# A nanobody against an AlwI family restriction endonuclease

The surface covered by this nanobody was mostly helical, with exposed aromatic and aliphatic side chains, several charged ones and a short neighbouring loop. It belonged to an AlwI family type II restriction endonuclease from Campylobacter hyointestinalis, possibly a single domain of the enzyme.

Target sequence: MIYKDFLIEATMIKNKNQQLNAETTSIARHSKELQEKQKIEQRTMLIAPLIHWDVALFFKFCSKEFDSKLVPISIDAFLKLIENSPTLDCFRENYDVLINQLLLKNTDDYIDCINKTKW

Starting nanobody: QVQLQESGGGLVQPGGSLRLSCAASGRTSNALYSSWFRQAPGKEREFVAVAFWNIDRPFYADSVQGRFTVSRDDAKNTVYLQMNSLKPEDTAVYYCAIYVEGDDGEDYRYWGQGTQVTVSA

Every structure and outcome here was computed, with no affinity measurement behind it. Residues are numbered sequentially along each chain, not by an antibody scheme. Replacements were always in the binder, and each mutant was compared with the current lead, initially the starting nanobody.

## 1. Position 54

We begin in CDR2, with N to V at position 54, where the asparagine lay against target W53. Predicted binding was unchanged, and the lead stayed. Valine touched the same tryptophan, so a greasier side chain apparently added little.

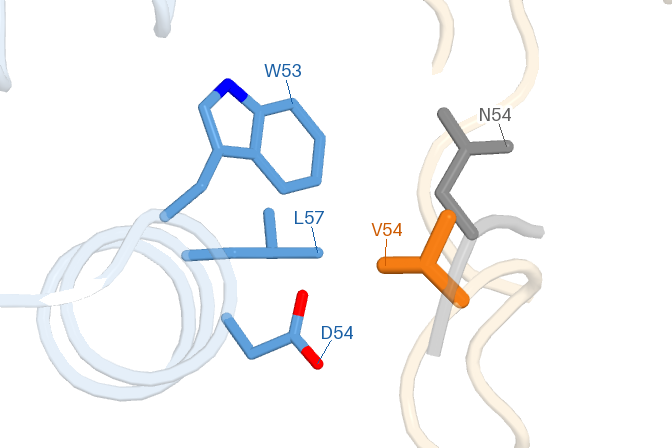
N to V at position 54 near target W53, D54 and L57, with the old side chain gray, the new one orange and target residues blue. These views use one predicted model apiece and draw its polar contacts as dashes; the text follows the consensus of the predictions, so the two can differ.

## 2. Positions 99, 101 and 109

This CDR3 mutant combined Y to L at position 99, E to L at 101 and R to G at 109. The tyrosine had rested on target K60 and K64, the glutamate had hydrogen-bonded to N106, and the arginine had paired with E65.

It ranked about level and was not kept. None of the new residues held a steady contact, but the pose shifted and binder D107 found a hydrogen bond to target T107. The old contacts seemed dispensable at this stage.

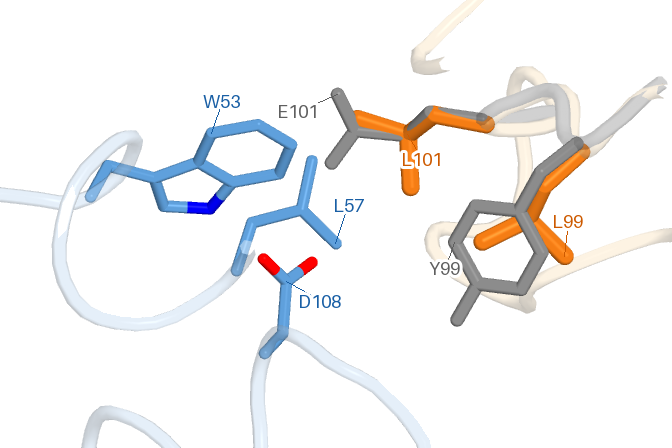
E to L at position 101 and Y to L at 99, with target W53, L57 and D108 and the old binder overlaid on the new pose.

## 3. Position 101

Next came E to H at position 101, again replacing the partner of target N106. The prediction found it harmless, and the lead stood. Histidine only grazed target D108, while binder Y99 and D107 gained hydrogen bonds to target K60 and T107 respectively, perhaps compensating.

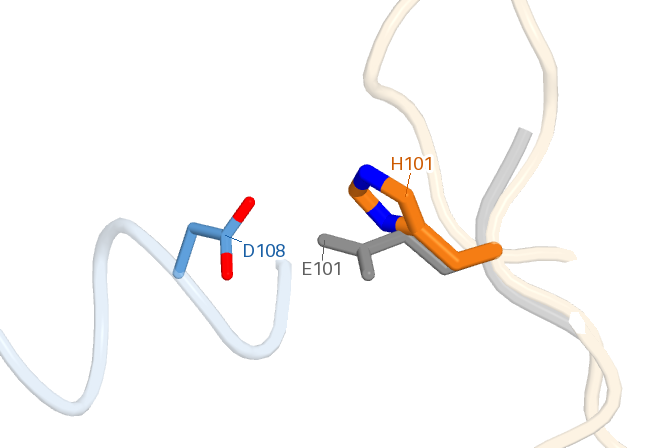
E to H at position 101 beside target D108, with the old binder overlaid on the new pose.

## 4. Position 54

The asparagine against target W53 was changed again, N to S at position 54. Predicted binding improved, and this became the current lead. Serine hydrogen-bonded to target D54, and binder D107 added a salt bridge to target K64. A small hydroxyl plausibly suited the nearby carboxylate, to which valine could donate no hydrogen bond.

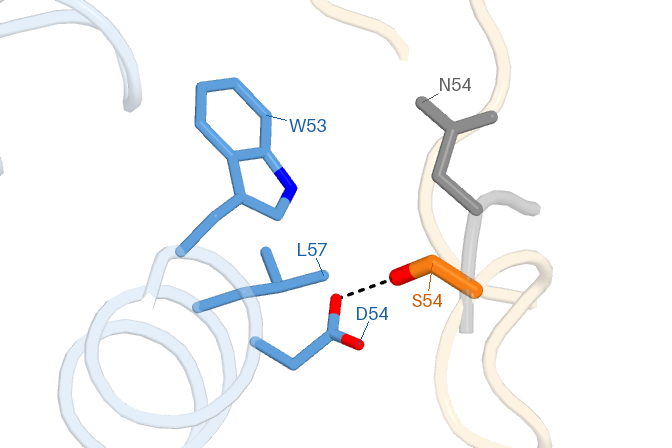
N to S at position 54, with target W53, D54 and L57.

## 5. Position 33

In CDR1, Y to R at position 33 replaced a ring lying on target L57 and F61. The mutant ranked far worse and was dropped. No reliable pose emerged, but a flexible, charged chain was probably a poor cover for those hydrophobic residues.

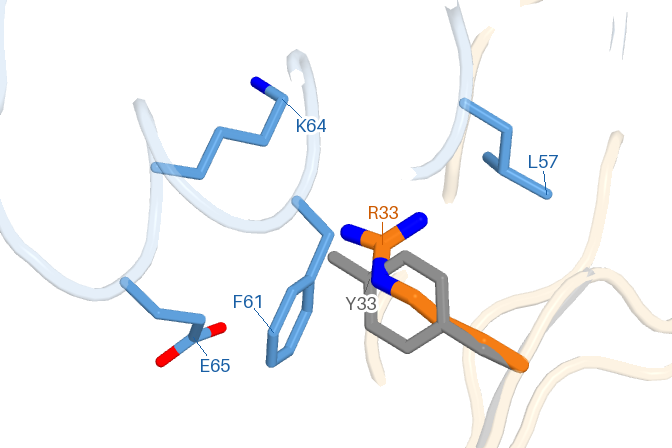
Y to R at position 33, overlaid on the lead's pose near target L57, F61, K64 and E65.

## 6. Positions 57, 99 and 107

Here the replacements were R to F at position 57, Y to W at 99 and D to P at 107. The arginine had hydrogen-bonded to target N21, the tyrosine had engaged K60 and K64, and the aspartate had formed salt bridges with both lysines.

The mutant was predicted to bind more weakly and was set aside. Binder F57 spread over target L20, N21, T25 and F58, and W99 still touched K64, but proline could not pair with the lysines. The hydrogen bond from binder S54 also went. Added packing may not have repaid these polar losses.

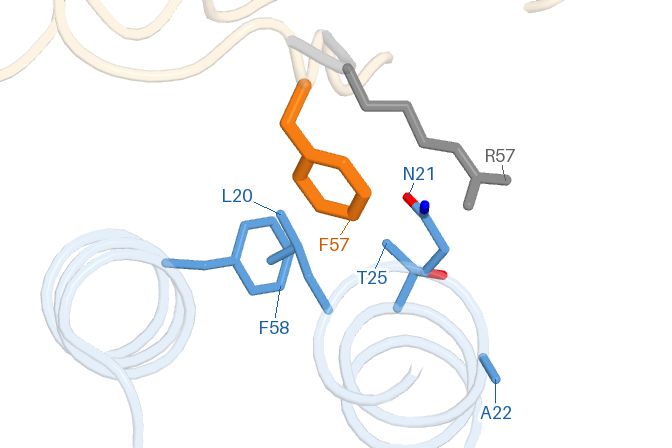
R to F at position 57, with target L20, N21, T25 and F58.

## 7. Position 100

V to R at position 100 altered a CDR3 residue with no steady target contact. Predicted binding was unchanged, so the lead remained. Arginine found no partner either, which probably explained the indifference.

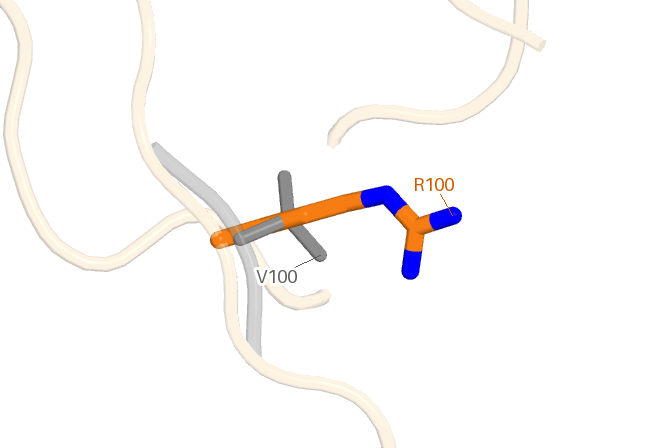
V to R at position 100, with no target residue close enough to draw.

## 8. Positions 32, 50 and 59

This mutant carried L to F at position 32, V to R at 50 and F to Y at 59. The leucine had touched target L57, the valine F61, and the phenylalanine T25, R29, F58 and F66.

It came out far behind in the prediction, without a dependable pose, and was discarded. A bulky, charged arginine beside target F61 was one suspect, though no replacement was tested alone.

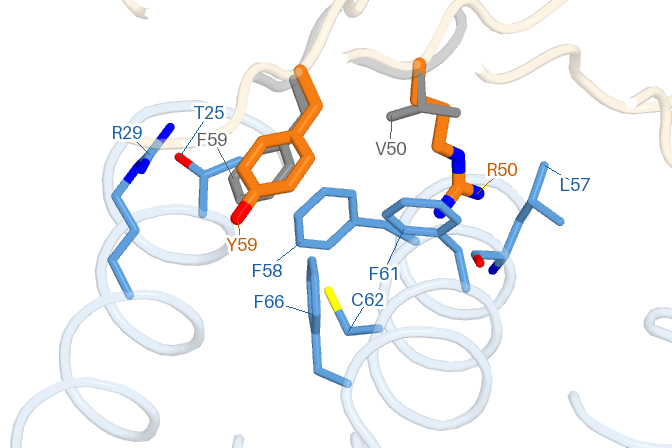
F to Y at position 59 and V to R at 50, overlaid on the lead's pose near target T25, F58, F61 and F66.

## 9. Positions 32, 101 and 106

Now consider L to T at position 32, E to D at 101 and E to R at 106. The leucine sat on target L57. In this lead, binder E101 paired with target K60 and engaged N106 and T107, while E106 had no steady partner.

The combination ranked better and became the lead. T32 and D101 preserved their predecessors' contacts, and R106 just brushed the target from L104 to N106. Binder Y99 gained a hydrogen bond to target E65, and binder F59 moved from T25 and R29 onto F61. The shorter acid may have fitted more snugly, but the contacts singled out no cause.

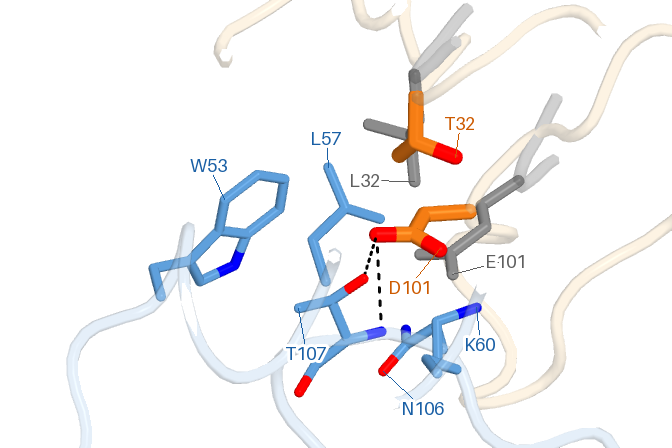
E to D at position 101 and L to T at 32, with target L57, K60, N106 and T107.

## 10. Positions 50, 105 and 107

The next replacements were V to Y at position 50, G to H at 105 and D to W at 107. The valine touched target F61, the glycine made a backbone hydrogen bond with N106, and the aspartate paired with K60 and K64.

Predicted binding was greatly reduced, and the mutant was dropped. No convincing pose was found. Crowding from the larger rings, or loss of the acid, could have been responsible.

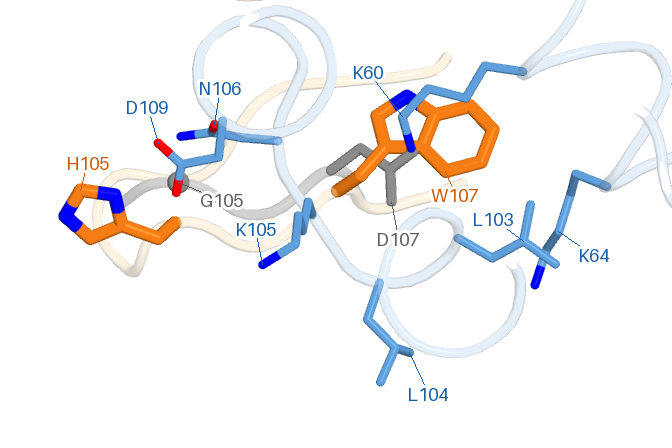
D to W at position 107 and G to H at 105, with target K60, K64 and N106.

## 11. Positions 35, 50 and 105

S to V at position 35 joined V to Q at 50 and G to H at 105. The serine had only skimmed target F61 and E65, the valine had rested on F61, and the glycine had bonded to the N106 backbone.

This mutant also ranked far worse, with no trustworthy pose, and the lead held. A longer side chain at 50 was a recurring suspect, but again had company.

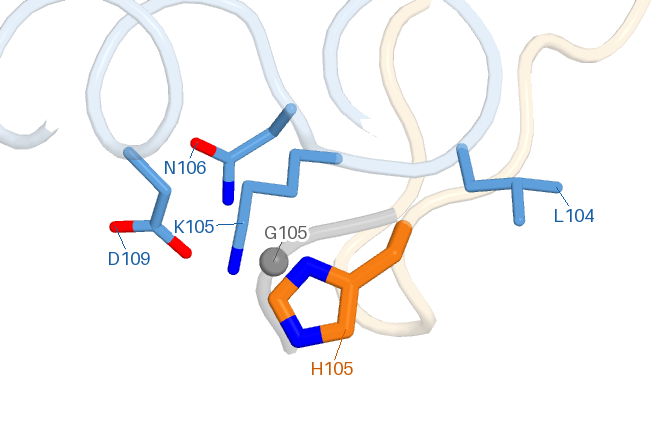
G to H at position 105, with target L104, K105, N106 and D109.

## 12. Positions 54, 101 and 105

We turn to S to F at position 54, D to F at 101 and G to D at 105. The serine had hydrogen-bonded to target D54, the aspartate had linked K60 with N106 and T107, and the glycine had met the N106 backbone.

The set was predicted to be very harmful and was not kept. Its pose was uncertain, so I can only infer that phenylalanines were poor substitutes for those polar partners.

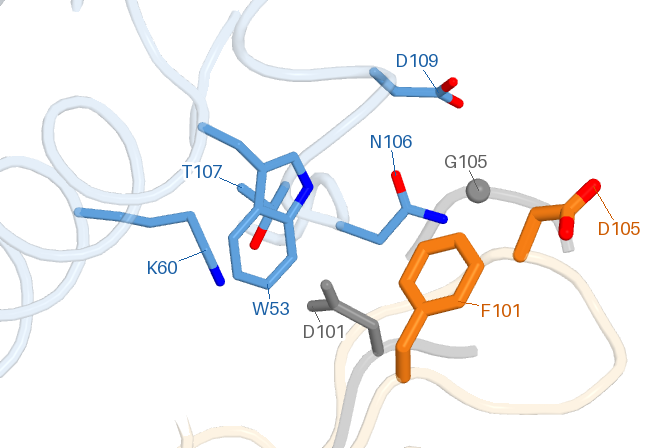
D to F at position 101 and G to D at 105, overlaid on the lead's pose near target K60, N106, T107 and D109.

## 13. Positions 52, 57 and 105

This mutant combined F to L at position 52, R to P at 57 and G to H at 105. The phenylalanine covered target L57, F58 and F61, the arginine now hydrogen-bonded to T25, and the glycine bonded to N106.

It fell far behind in the prediction and was discarded. Histidine kept the backbone bond and reached target D109, so it could evidently fit. Proline made no steady contact, and both binder L52 and F59 missed target F61, suggesting that the trouble lay in CDR2.

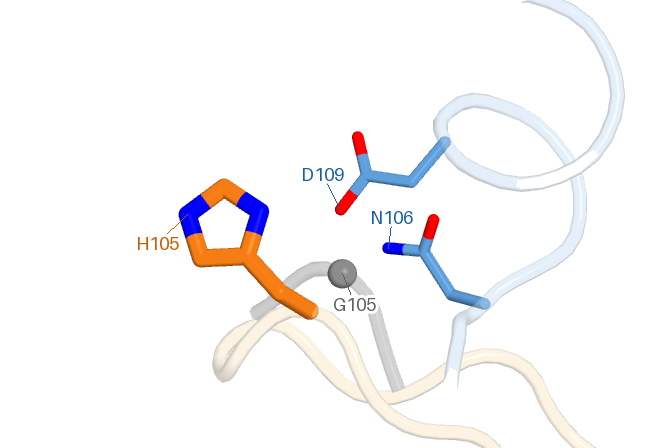
G to H at position 105, with target N106 and D109.

## 14. Position 52

F to M at position 52 changed only the ring covering target L57, F58 and F61. Predicted binding dropped sharply, and the lead stayed. Methionine retained L57 and F58 but lost F61, as did binder F59. Being hydrophobic was apparently not enough here.

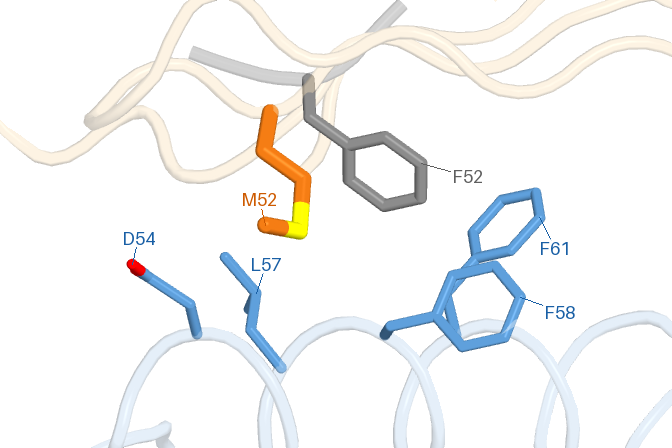
F to M at position 52, with target L57, F58 and F61.

## 15. Positions 50, 99 and 103

Next were V to N at position 50, Y to M at 99 and D to Y at 103. The valine touched target F61, the tyrosine engaged K64 and E65, and the aspartate had no steady contact.

The mutant came out ahead in the prediction and took the lead. Asparagine, close to valine in size, still touched F61. Methionine kept K64 and released E65, which gained a hydrogen bond from binder Y33, while Y103 found no partner. That exchange may have helped, though no single replacement could be credited.

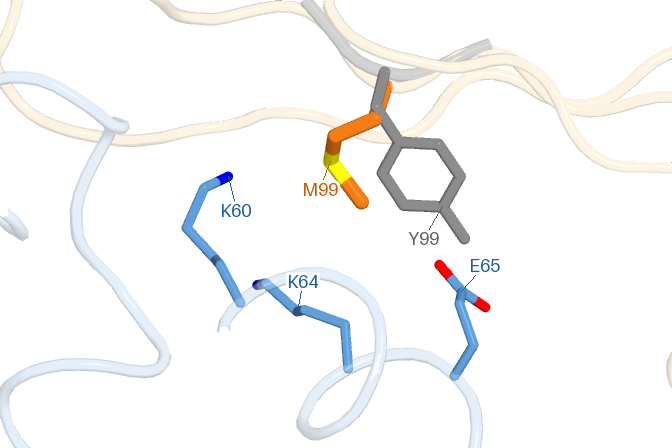
Y to M at position 99, with target K60, K64 and E65.

## 16. Position 101

D to Q at position 101 replaced the acid linking target K60 with N106 and T107. The mutant was predicted to bind more weakly and was dropped. Glutamine still hydrogen-bonded to T107 and reached D108, but the K60 salt bridge vanished, along with that between binder D107 and target K64. Charge probably mattered now, whereas the starting design, which tolerated leucine and histidine here, had lacked this bridge to K60.

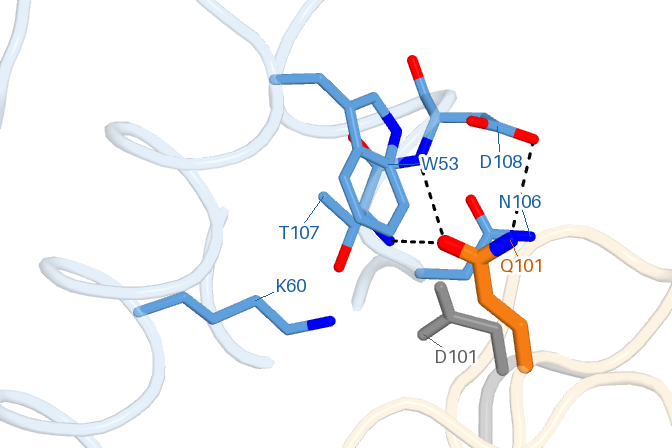
D to Q at position 101, with target K60, N106, T107 and D108.

## 17. Position 52

F to Y at position 52 added a hydroxyl to the ring on target L57, F58 and F61. It ranked far worse and was not kept. Tyrosine lost F61, just as leucine and methionine had, and binder D101 lost target K60. The site seemed to need phenylalanine's particular shape, with no polar tip.

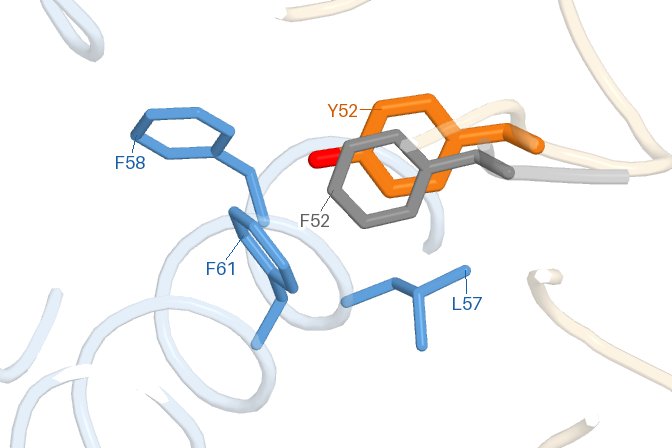
F to Y at position 52, with target L57, F58 and F61.

## What this target wanted

The best design was mutant 15, which also inherited the replacements of mutants 4 and 9. It ranked far better than the start, with a moderately confident predicted interface.

Final nanobody: QVQLQESGGGLVQPGGSLRLSCAASGRTSNATYSSWFRQAPGKEREFVANAFWSIDRPFYADSVQGRFTVSRDDAKNTVYLQMNSLKPEDTAVYYCAIMVDGYDGRDYRYWGQGTQVTVSA

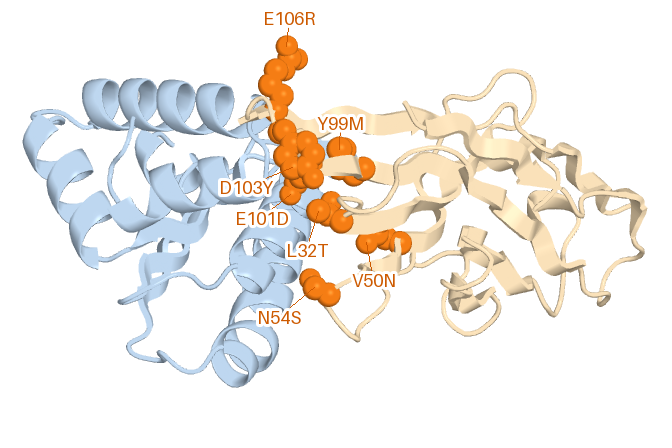
The final complex, with the target pale blue, the binder pale orange and side chains differing from the start as orange spheres.

The predictions favored aromatic cover over target L57, F58, F61 and F66, supplied by binder Y33, F47, F52 and F59. Phenylalanine at 52 and tyrosine at 33 had the clearest support. Around that core, they favored a small hydroxyl at binder 54 for target D54, and acids at binder 101 and 107 for target K60 and K64, with D101 also holding N106 and T107. Compact valine or asparagine fitted at binder 50.

The changes to avoid, by these predictions, were replacing binder F52, putting arginine at 33 and neutralizing 101 once it paired with target K60. Larger side chains at 50 and loss of the acid at 107 also looked unfavorable, although both were seen only alongside other replacements.